# A nanobody at the active site of peptide deformylase

The landmark of this site is a cysteine in a glycine-containing loop, the one that normally helps hold the enzyme's catalytic metal. The target is peptide deformylase from a candidate-phyla bacterium, and the binder is a nanobody. All structures and binding outcomes here are computed, not measured.

Target: MNQTWTILTDPNPELRKRSRDVDVAIIHTPEFQKFADDFAAFMVSSDGVGLAAPQIGRMERIIAVQEREKVVIYLNPEIVKSSSTMQTGEEGCLSVPGKFGMVERHKRIRVRAVDRHGREVEFDASGFPAVVFQHEIDHLNGVLFTDKVKEYTRGESNVKV

Starting nanobody: QVQLQESGGGLVQAGGSLRLSCAASERNLDNYAVGWFRQAPGREREFLAQIRIFSGKTYYAESVKDRTTISRDNAKNTVYLEMNNLNADDTGIYFCAARPLGGGSGVEEFNYWGQGTQVTVSS

Computed backbone of the complex, before any changes:
């Protein structure tokens, strides 16, 4: 589990591309299962609570999310419903080093995805887990948290947001 | 925005234990890690331990991991540091600090600091 990738950082233009849908048949390959293990481990070793594949240069719709007990890999994740109720919290991103800011997110969302074992899953997330899913799915659409910052708490320049 | 208050310091005999508390004003710290640091007079601030509030995952400095426990009480929004087998080198000001997750884990990422609590170890 010693895979190391370079985290792509803003303003790298690859971070602004929409990642491709994954053909879920790859789940059955040992190459994908190895990638999934390495990606989860890399997220943890990078002190992340979430990671999106485009952040390591893999332009596919794959995310890793730290759940309470384990890291879970999701393919083709999609937010299918969002609450009108919002929450505001401080976010940072490995792809935007040195910047943190307050971002408004939906308090509750419904996520649809495929897990690494090929199961179609659909579930609600709220609070901090909802923040993480919205943050990581934004990466798949070329969106960085700095596009949504209301107020920087660290690293603000005079750059208009 | 995150306000932290340490308590539980004071005079402790060598060989004894300490238990420090870090109470946080923010009701929900799930997107933060909380850490403990200490500083002896004339020395650099030293990382001791941290805990990610949401997952409960912990990390310890190698120098103290054998005798140190960091924990949290989610109902009280409080993080604890317990350290056993104290010696004179453990004397110093102990700080709790918080960092938002997602942007890195270096000491520089801890943005919110308590005022500190003095621990003095006597023989």
């Amino acid at each position: 589990m010693n895979q190391t990738w370079t985290i792509l950082t803003d303003p790298n233009p690859e971070l602004r591309k929409r990642s491709r849908d994954v053909d879920v048949a790859i789940i059955h390959t040992p190459e994908f299962q190895k990638f999934a293990d390495d990606f989860a481990a890399f997220m943890v070793s990078s002190d992340g609570v979430g990671l999106a594949a485009p952040q390591i240069g893999r332009m596919e719709r794959i995310i890793a999310v730290q759940e309470r007990e384990k890291v879970v890999i999701y393919l083709n994740p999609e937010i299918v419903k969002s609450s009108s109720t919002m929450q505001t919290g401080e976010e940072g991103c490995l792809s935007v080093p040195g910047k943190f800011g307050m971002v408004e997110r939906h308090k509750r969302i419904r996520v649809r995805a495929v897990d690494r074992h090929g199961r179609e899953v659909e579930f609600d997330a709220s609070g901090f887990p909802a923040v993480v899913f919205q943050h990581e799915i934004d990466h798949l659409n070329g969106v960085l948290f700095t596009d949504k910052v209301k107020e920087y708490t660290r690293g603000e320049s005079n750059v208009k947001v | 925005q995150v306000q932290l208050q340490e308590s539980g310091g004071g005079l402790v005999q060598a060989g004894g234990s300490l238990r420090l508390s870090c109470a946080a004003s923010e009701r929900n710290l799930d997107n933060y890690a909380v850490g403990w640091f200490r500083q002896a007079p004339g020395r650099e601030r030293e990382f001791l331990a941290q805990i990610r509030i949401f997952s409960g995952k912990t990390y310890y400095a190698e120098s103290v991991k054998d005798r140190t426990t960091i924990s949290r009480d989610n109902a009280k929004n409080t993080v604890y540091l317990e350290m056993n087998n104290l010696n004179a080198d453990d004397t110093g000001i102990y700080f709790c600090a918080a960092r938002p997750l997602g942007g890195g884990s270096g000491v520089e990422e801890f943005n919110y600091w308590g005022q500190g609590t003095q621990v003095t170890v006597s023989s």

Numbering runs sequentially along each chain, with no antibody scheme. Each round mutates the running best, initially the starting nanobody, and is compared with it.

## Round 1: R52Y

With R52Y, the binder is predicted to bind about as well as before. Arg52, in CDR2, forms a salt bridge with the target's Asp47 and hydrogen-bonds to the backbone there and at Gly48. Tyrosine still packs against Asp47 and donates a hydrogen bond to it, so a positive charge seems dispensable here. Arg52 stays for now.

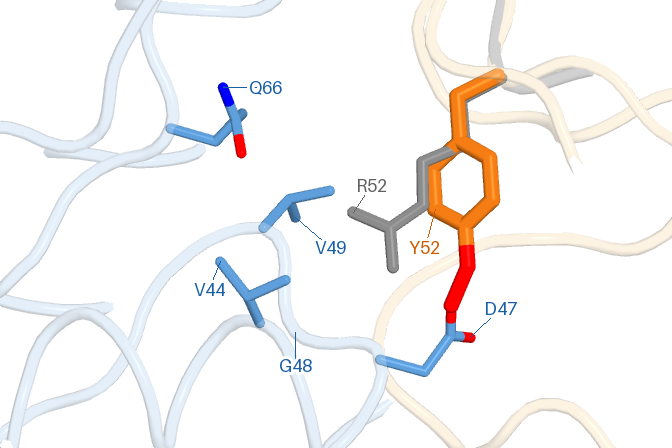
R52Y near the target's Asp47 and Gly48, with the old side chain gray, the new one orange and target residues blue. Dashes in these pictures mark polar contacts in a single prediction; some don't hold up in repeat predictions, and the text doesn't count them.

## Round 2: P100F

P100F probably leaves the binder holding the target far less tightly, by the prediction. The binder's Pro100, in CDR3, rests on the target's Glu90 and Phe100. The new ring also reaches target Glu91 and Gly92, but contacts shift elsewhere: binder Gly102 gains a backbone bond to Asp47, and Arg52 loses its bond to Gly48. The bulk may be displacing the loop, and proline is kept.

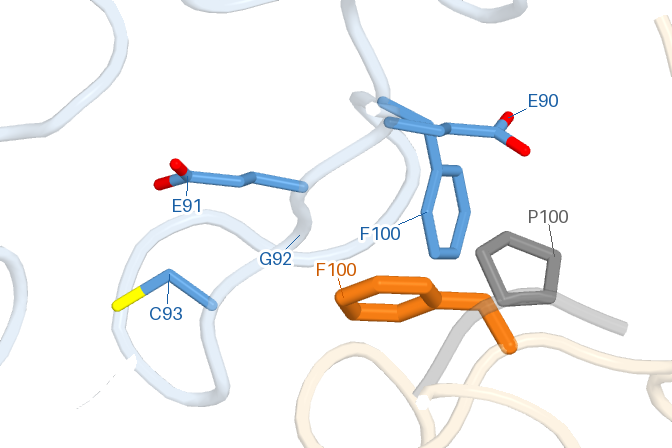
P100F beside the target's Glu90, Glu91, Gly92 and Phe100.

## Round 3: D30G and Y112F

The D30G and Y112F variant is expected to bind much more weakly than the running best. Originally, CDR1 Asp30 lies against the target's Phe128, and CDR3 Tyr112 hydrogen-bonds to its Glu90. The variant cannot be placed reliably on the target. Losing the tyrosine hydroxyl is a plausible cause, but so is the glycine, and both mutations are dropped.

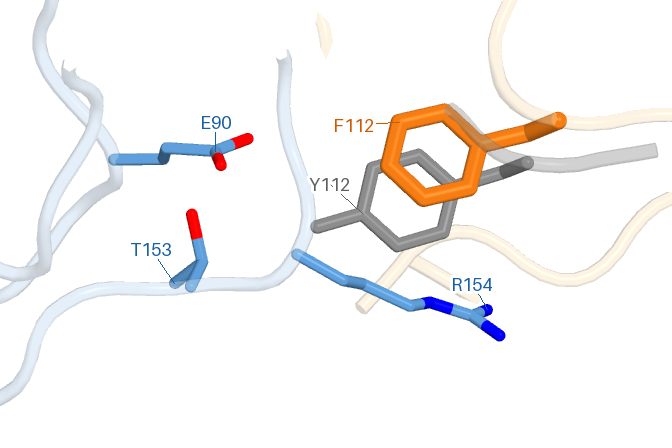
Y112F with the target's Glu90, Thr153 and Arg154.

## Round 4: D30E and S55A

Once D30E and S55A are introduced, the modelled interaction is essentially unchanged. Glu30 lies on the target's Phe128 just as aspartate does. CDR2 Ser55 only grazes target Gln66 and Arg68, and alanine grazes Arg68. These conservative changes appear tolerated, but the running best stands.

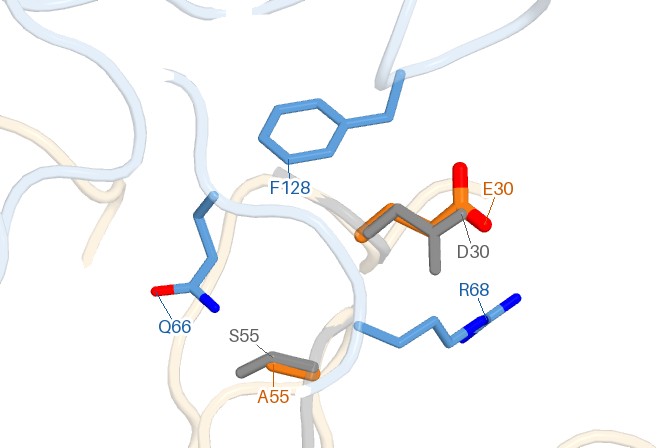
D30E and S55A near the target's Gln66, Arg68 and Phe128.

## Round 5: S105N and Y112M

As for S105N and Y112M, the binder ends up with weaker predicted binding. In CDR3, Asn105 keeps the serine's contact with the target's Asp47. Met112 cannot replace the tyrosine's hydrogen bond and scarcely reaches target Glu90, which makes it the likelier culprit. Binder Asp30 gains a salt bridge to Arg68, evidently too little compensation, and the pair is discarded.

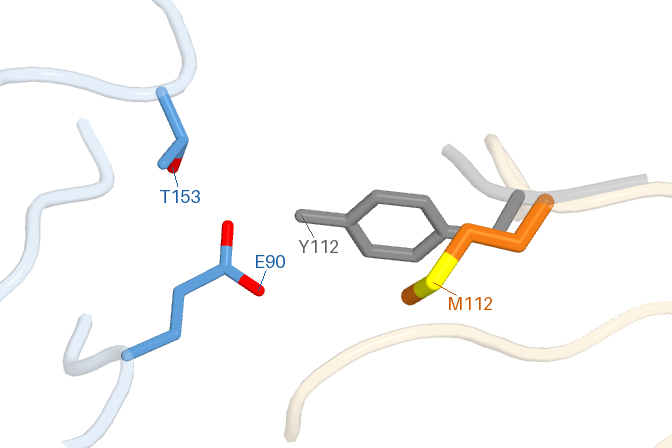
Y112M beside the target's Glu90 and Thr153.

## Round 6: E109L

E109L is predicted to make the binder grip the target more tightly. CDR3 Glu109 packs against the target's Phe100 and forms a salt bridge with its Arg154, whereas leucine only brushes them. The contacts do not explain the gain, though an exposed salt bridge may barely repay the cost of stripping water from its charges. Leu109 enters the running best.

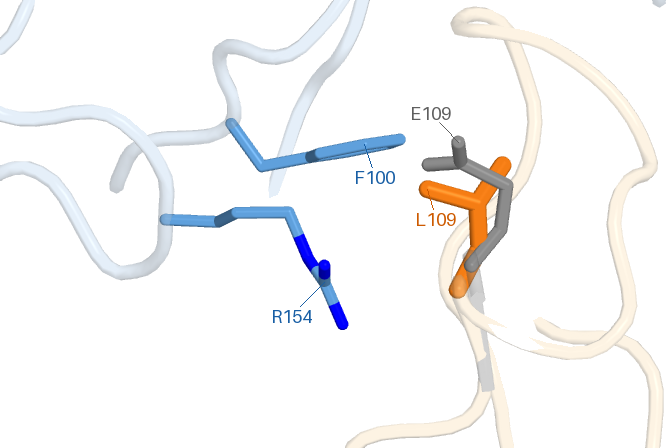
E109L with the target's Phe100 and Arg154.

## Round 7: F54M and S55G

For F54M with S55G, computed binding is far weaker than for the running best. CDR2 Phe54 spreads across the target's Glu67, Arg68, Phe128 and Pro129, and its backbone bonds to Arg68. Methionine packs only on Gln66 and Phe128, while Gly55 gives up the serine's current packing on Gln66. Binder Arg52 also loses its salt bridge to Asp47. A flat ring may brace this loop, although the glycine could share the blame. Neither mutation is kept.

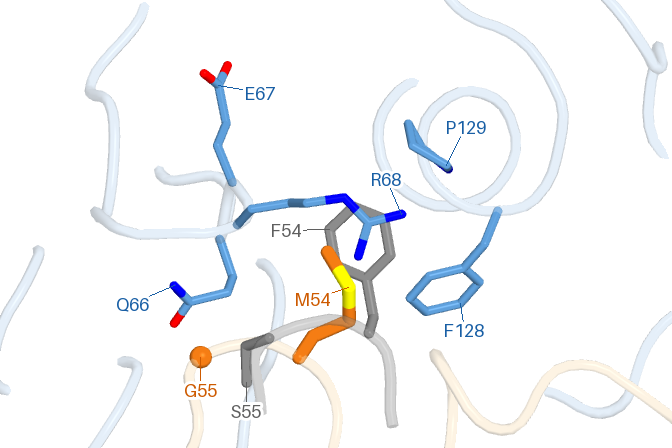
F54M and S55G against the target's Gln66, Arg68, Phe128 and Pro129.

## Round 8: D30K, F54Q, G104V and S105K

Once D30K, F54Q, G104V and S105K go in, the predicted interaction weakens sharply. Binder Asp30 and Phe54 ordinarily meet the target's Phe128, while CDR3 Gly104 and Ser105 lie by its Asp47. No convincing complex emerges for the variant. Reversing a charge, removing a ring and crowding a flexible loop could each contribute, and the whole set is dropped.

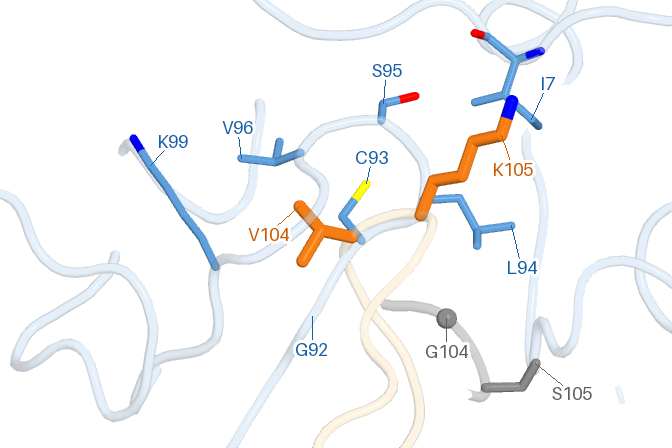
G104V and S105K, laid onto the earlier design's pose, near the target's Cys93, Leu94 and Ser95.

## Round 9: F54W, R99K, G102D and Y112V

With F54W, R99K, G102D and Y112V, the binder is predicted to bind far worse. Besides the Phe54 patch and Tyr112's bond to target Glu90, these disturb CDR3 Arg99, which pairs with target Asp47, and Gly102, which bonds backbone to backbone with target Cys93 and Leu94. The variant has no dependable binding mode, so the cause cannot be assigned. The running best is unchanged.

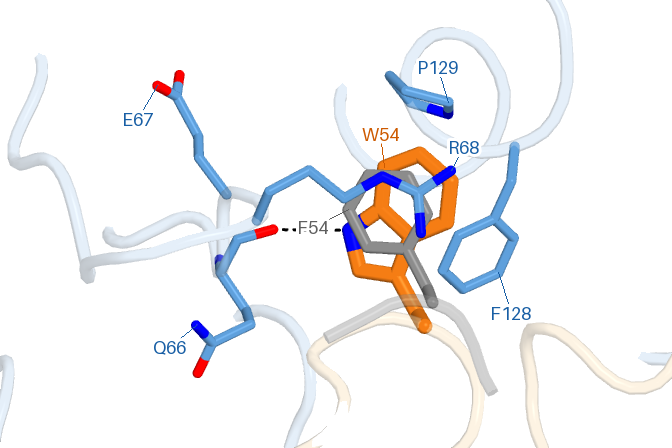
F54W with the target's Glu67, Arg68, Phe128 and Pro129.

## Round 10: G102Y, L109S, N111G and Y112W

G102Y, L109S, N111G and Y112W together probably leave the binder far less tightly bound in the model. Tyr102 reaches in toward the target's Val49, Val132 and His135, but forfeits the backbone bonds to Cys93 and Leu94. CDR3 Gly111 loses the asparagine's hydrogen bond to target Arg154, while Ser109 gains one through its backbone. Trp112 preserves the bond to Glu90. I suspect the lost backbone pairing, though nothing isolates it. All four are dropped.

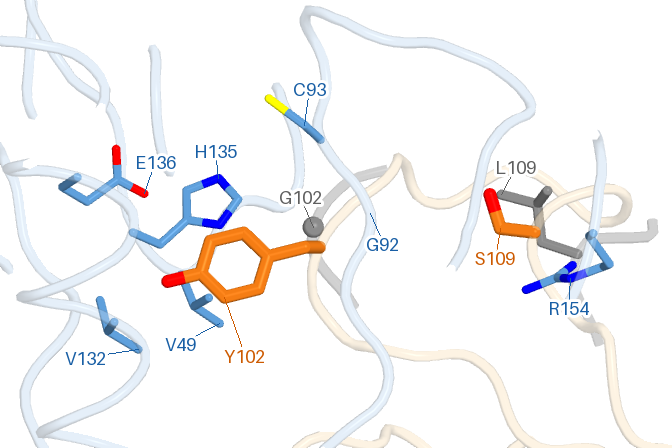
G102Y and L109S among the target's Val49, Cys93, His135 and Arg154.

## Round 11: G102R and G104L

The G102R and G104L variant is computed to bind much less strongly than the running best. Arg102 forms a salt bridge with the target's Glu136 and keeps the backbone bond to Leu94, but loses the one to Cys93. Leu104 hardly touches the target, and binder Glu108 and Asn111 lose their hydrogen bonds to Arg154. CDR3 may need its glycines to seat properly, so both stay.

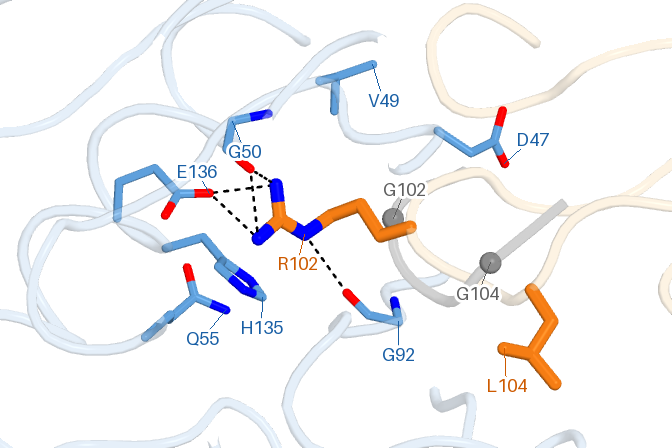
G102R and G104L near the target's Asp47, Val49, Gly92 and Glu136.

## Round 12: N31G and K57R

Once N31G and K57R are introduced, the predicted interaction strengthens. In CDR1, Gly31 surrenders the asparagine's bond to the target's Glu90 backbone and most of its contact with Phe128. In CDR2, Lys57 only skims target Val44, whereas arginine packs on it and hydrogen-bonds to Gln66. The longer reach of the guanidinium is an attractive explanation, but the mutations are not tested separately. Both are carried forward.

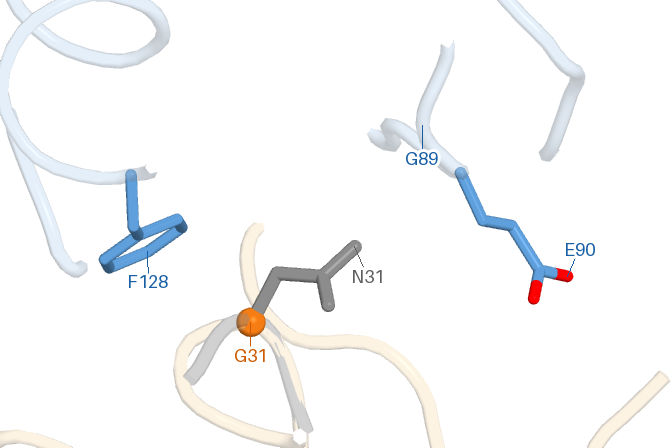
N31G beside the target's Gly89, Glu90 and Phe128.

## Round 13: F54Y and P100V

As for F54Y and P100V, predicted binding stays about where it was. Tyr54 covers the same target patch as phenylalanine and adds Gln66, though the backbone bond to Arg68 goes. Val100 keeps the proline's contacts and adds target Glu91. Valine seems to fit where the bulkier phenylalanine did not, but the pair is not adopted here.

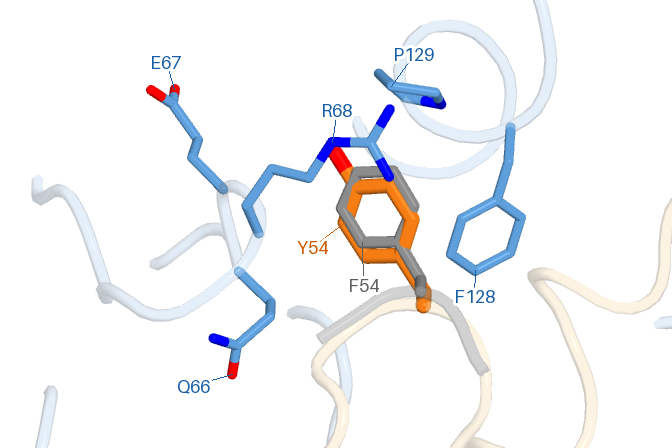
F54Y against the target's Gln66, Arg68, Phe128 and Pro129.

## Round 14: Y32N

Y32N is expected to loosen the binder's hold on the target greatly. CDR1 Tyr32 both packs against the target's Glu90 and hydrogen-bonds to it. Asparagine, although also a donor, makes no lasting contact, presumably because it is too short. Binder Leu109 also slips off Arg154. This lone substitution argues strongly for Tyr32, which stays.

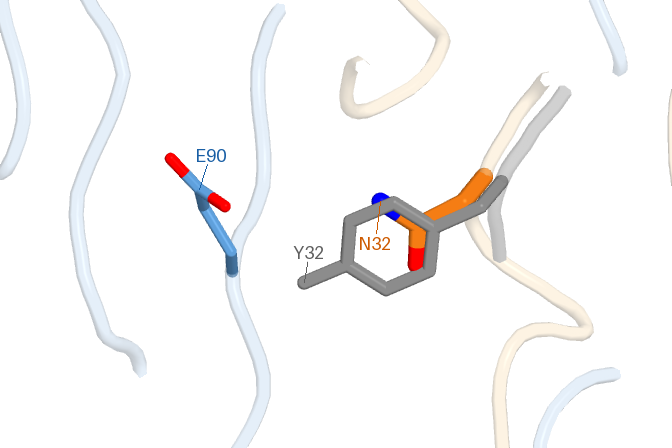
Y32N opposite the target's Glu90.

## Round 15: D30E, F54I, L101V and E108K

With D30E, F54I, L101V and E108K, modelled binding is weaker than for the running best. Glu30 lacks the salt bridge that Asp30 now makes to the target's Arg68, and Ile54 retains only Phe128 from the aromatic ring's patch. In CDR3, Val101 still meets target Val49, while Lys108 trades a backbone bond to Arg154 for contact with Asp47. The whole binder shifts, and Arg57 loses its bond to Gln66. The blame cannot be apportioned, and none is kept.

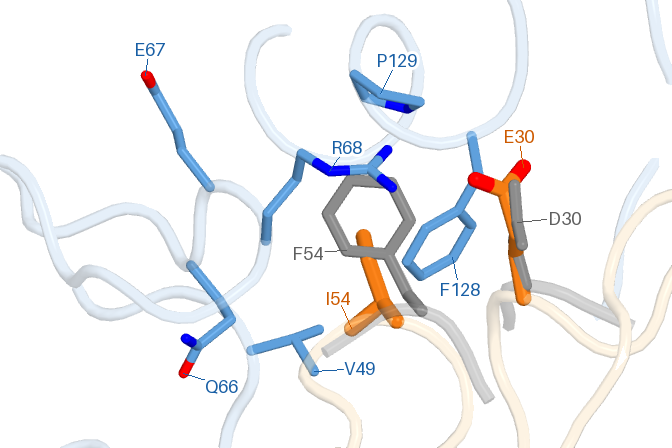
F54I and D30E near the target's Arg68, Phe128 and Pro129.

## Round 16: R52N, F54Y, S55A and P100V

Once R52N, F54Y, S55A and P100V are combined, the computed interaction grows stronger. Asn52 replaces the salt bridge with hydrogen bonds to the side chain and backbone of the target's Asp47. Binder Arg57 takes up the salt bridge and also bonds to the Gly48 backbone. Tyr54 holds Arg68, Phe128 and Pro129, Ala55 rests on Gln66, and Val100 adds Glu91, though some CDR3 contacts with Asp47 and Arg154 lapse.

The latter three mutations appeared earlier in neutral pairs, which hints that the smaller Asn52 helps by making room for Arg57. They may equally be cooperating, and all four are carried forward.

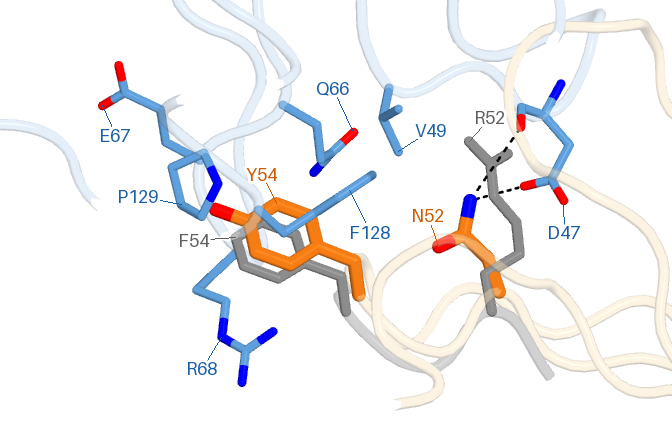
F54Y and R52N with the target's Asp47, Gln66, Arg68 and Phe128.

## Round 17: A55M and F110Q

With A55M and F110Q, the binder ends up binding far worse in the prediction. Met55 packs on the target's Gln66 as alanine does, but nearby binder Asn52 loses its hold on Asp47. CDR3 Phe110 has no persistent target contact, and glutamine gains a backbone bond to Arg154. Methionine may distort CDR2, or Phe110 may support CDR3 from within. Both mutations are dropped.

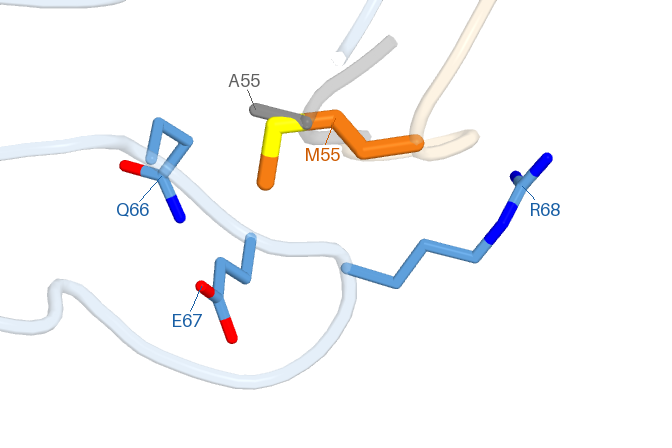
A55M beside the target's Gln66, Glu67 and Arg68.

## Round 18: R27Y and G103Y

R27Y and G103Y probably leave the binder less tightly bound, according to the model. Position 27, in CDR1, stays clear of the target either way. CDR3 Gly103 only skirts the target's cysteine loop, whereas tyrosine packs on Cys93, Pro97 and Phe100 and bonds to the Gly98 backbone. However, binder Leu109 loses its packing on Phe100, and Arg57 its packing on Asp47. The new contacts may come at the expense of old ones, and neither mutation is kept.

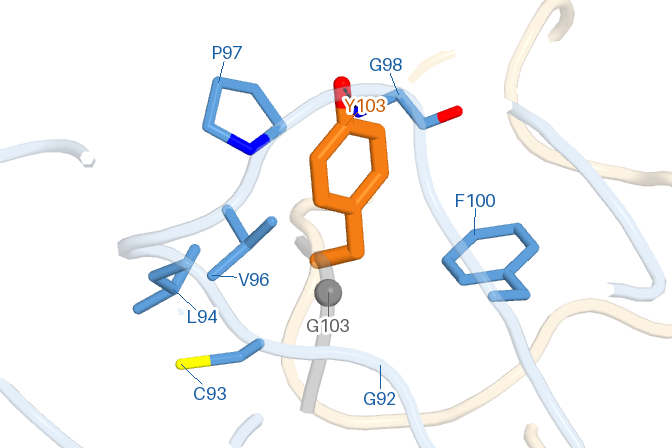
G103Y near the target's Cys93, Pro97, Gly98 and Phe100.

## The overall best design

The best design comes from round 16 and carries N31G, R52N, F54Y, S55A, K57R, P100V and E109L. It is predicted to bind far better than the starting nanobody, with a confidently modelled interface.

Final nanobody: QVQLQESGGGLVQAGGSLRLSCAASERNLDGYAVGWFRQAPGREREFLAQINIYAGRTYYAESVKDRTTISRDNAKNTVYLEMNNLNADDTGIYFCAARVLGGGSGVELFNYWGQGTQVTVSS

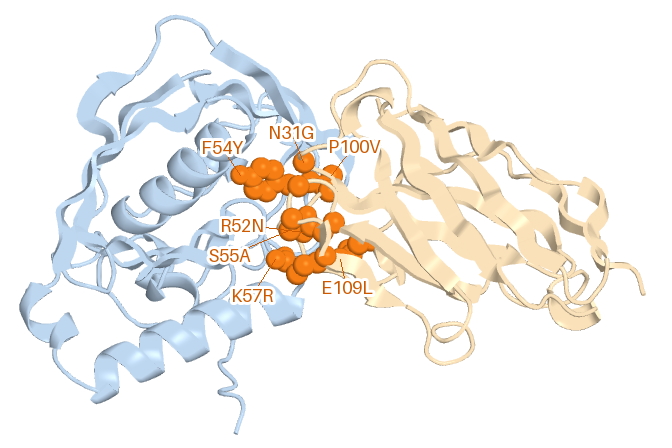
The final complex, with the target pale blue, the binder pale orange and side chains that differ from the start as orange spheres.

## What this target wants

The predictions favor hydrogen-bond donors at the target's two acidic anchors. Glu90 is held by binder Tyr32 and Tyr112, with the clearest evidence for Tyr32. Asp47 is surrounded by binder Asn52, Arg57, Tyr59 and Arg99, which supply both polar bonds and positive charge.

They also favor phenylalanine or tyrosine at binder position 54, against the target's Arg68, Phe128 and Pro129, with a small serine or alanine at 55. In CDR3, they prefer a compact proline or valine at 100 and leucine over glutamate at 109, both near target Phe100. Binder Leu101 covers target Val49 and Phe128, and Gly102 pairs with the backbone of the cysteine loop.

The things to avoid are shortening Tyr32, placing a large ring at binder position 100 and, less certainly, giving up the ring at 54 or adding side chains to the glycines at 102 to 104. Every variant that replaces one of those glycines has weaker predicted binding, although always alongside other mutations. On this site, extra contacts or an added salt bridge do not by themselves predict a better binder.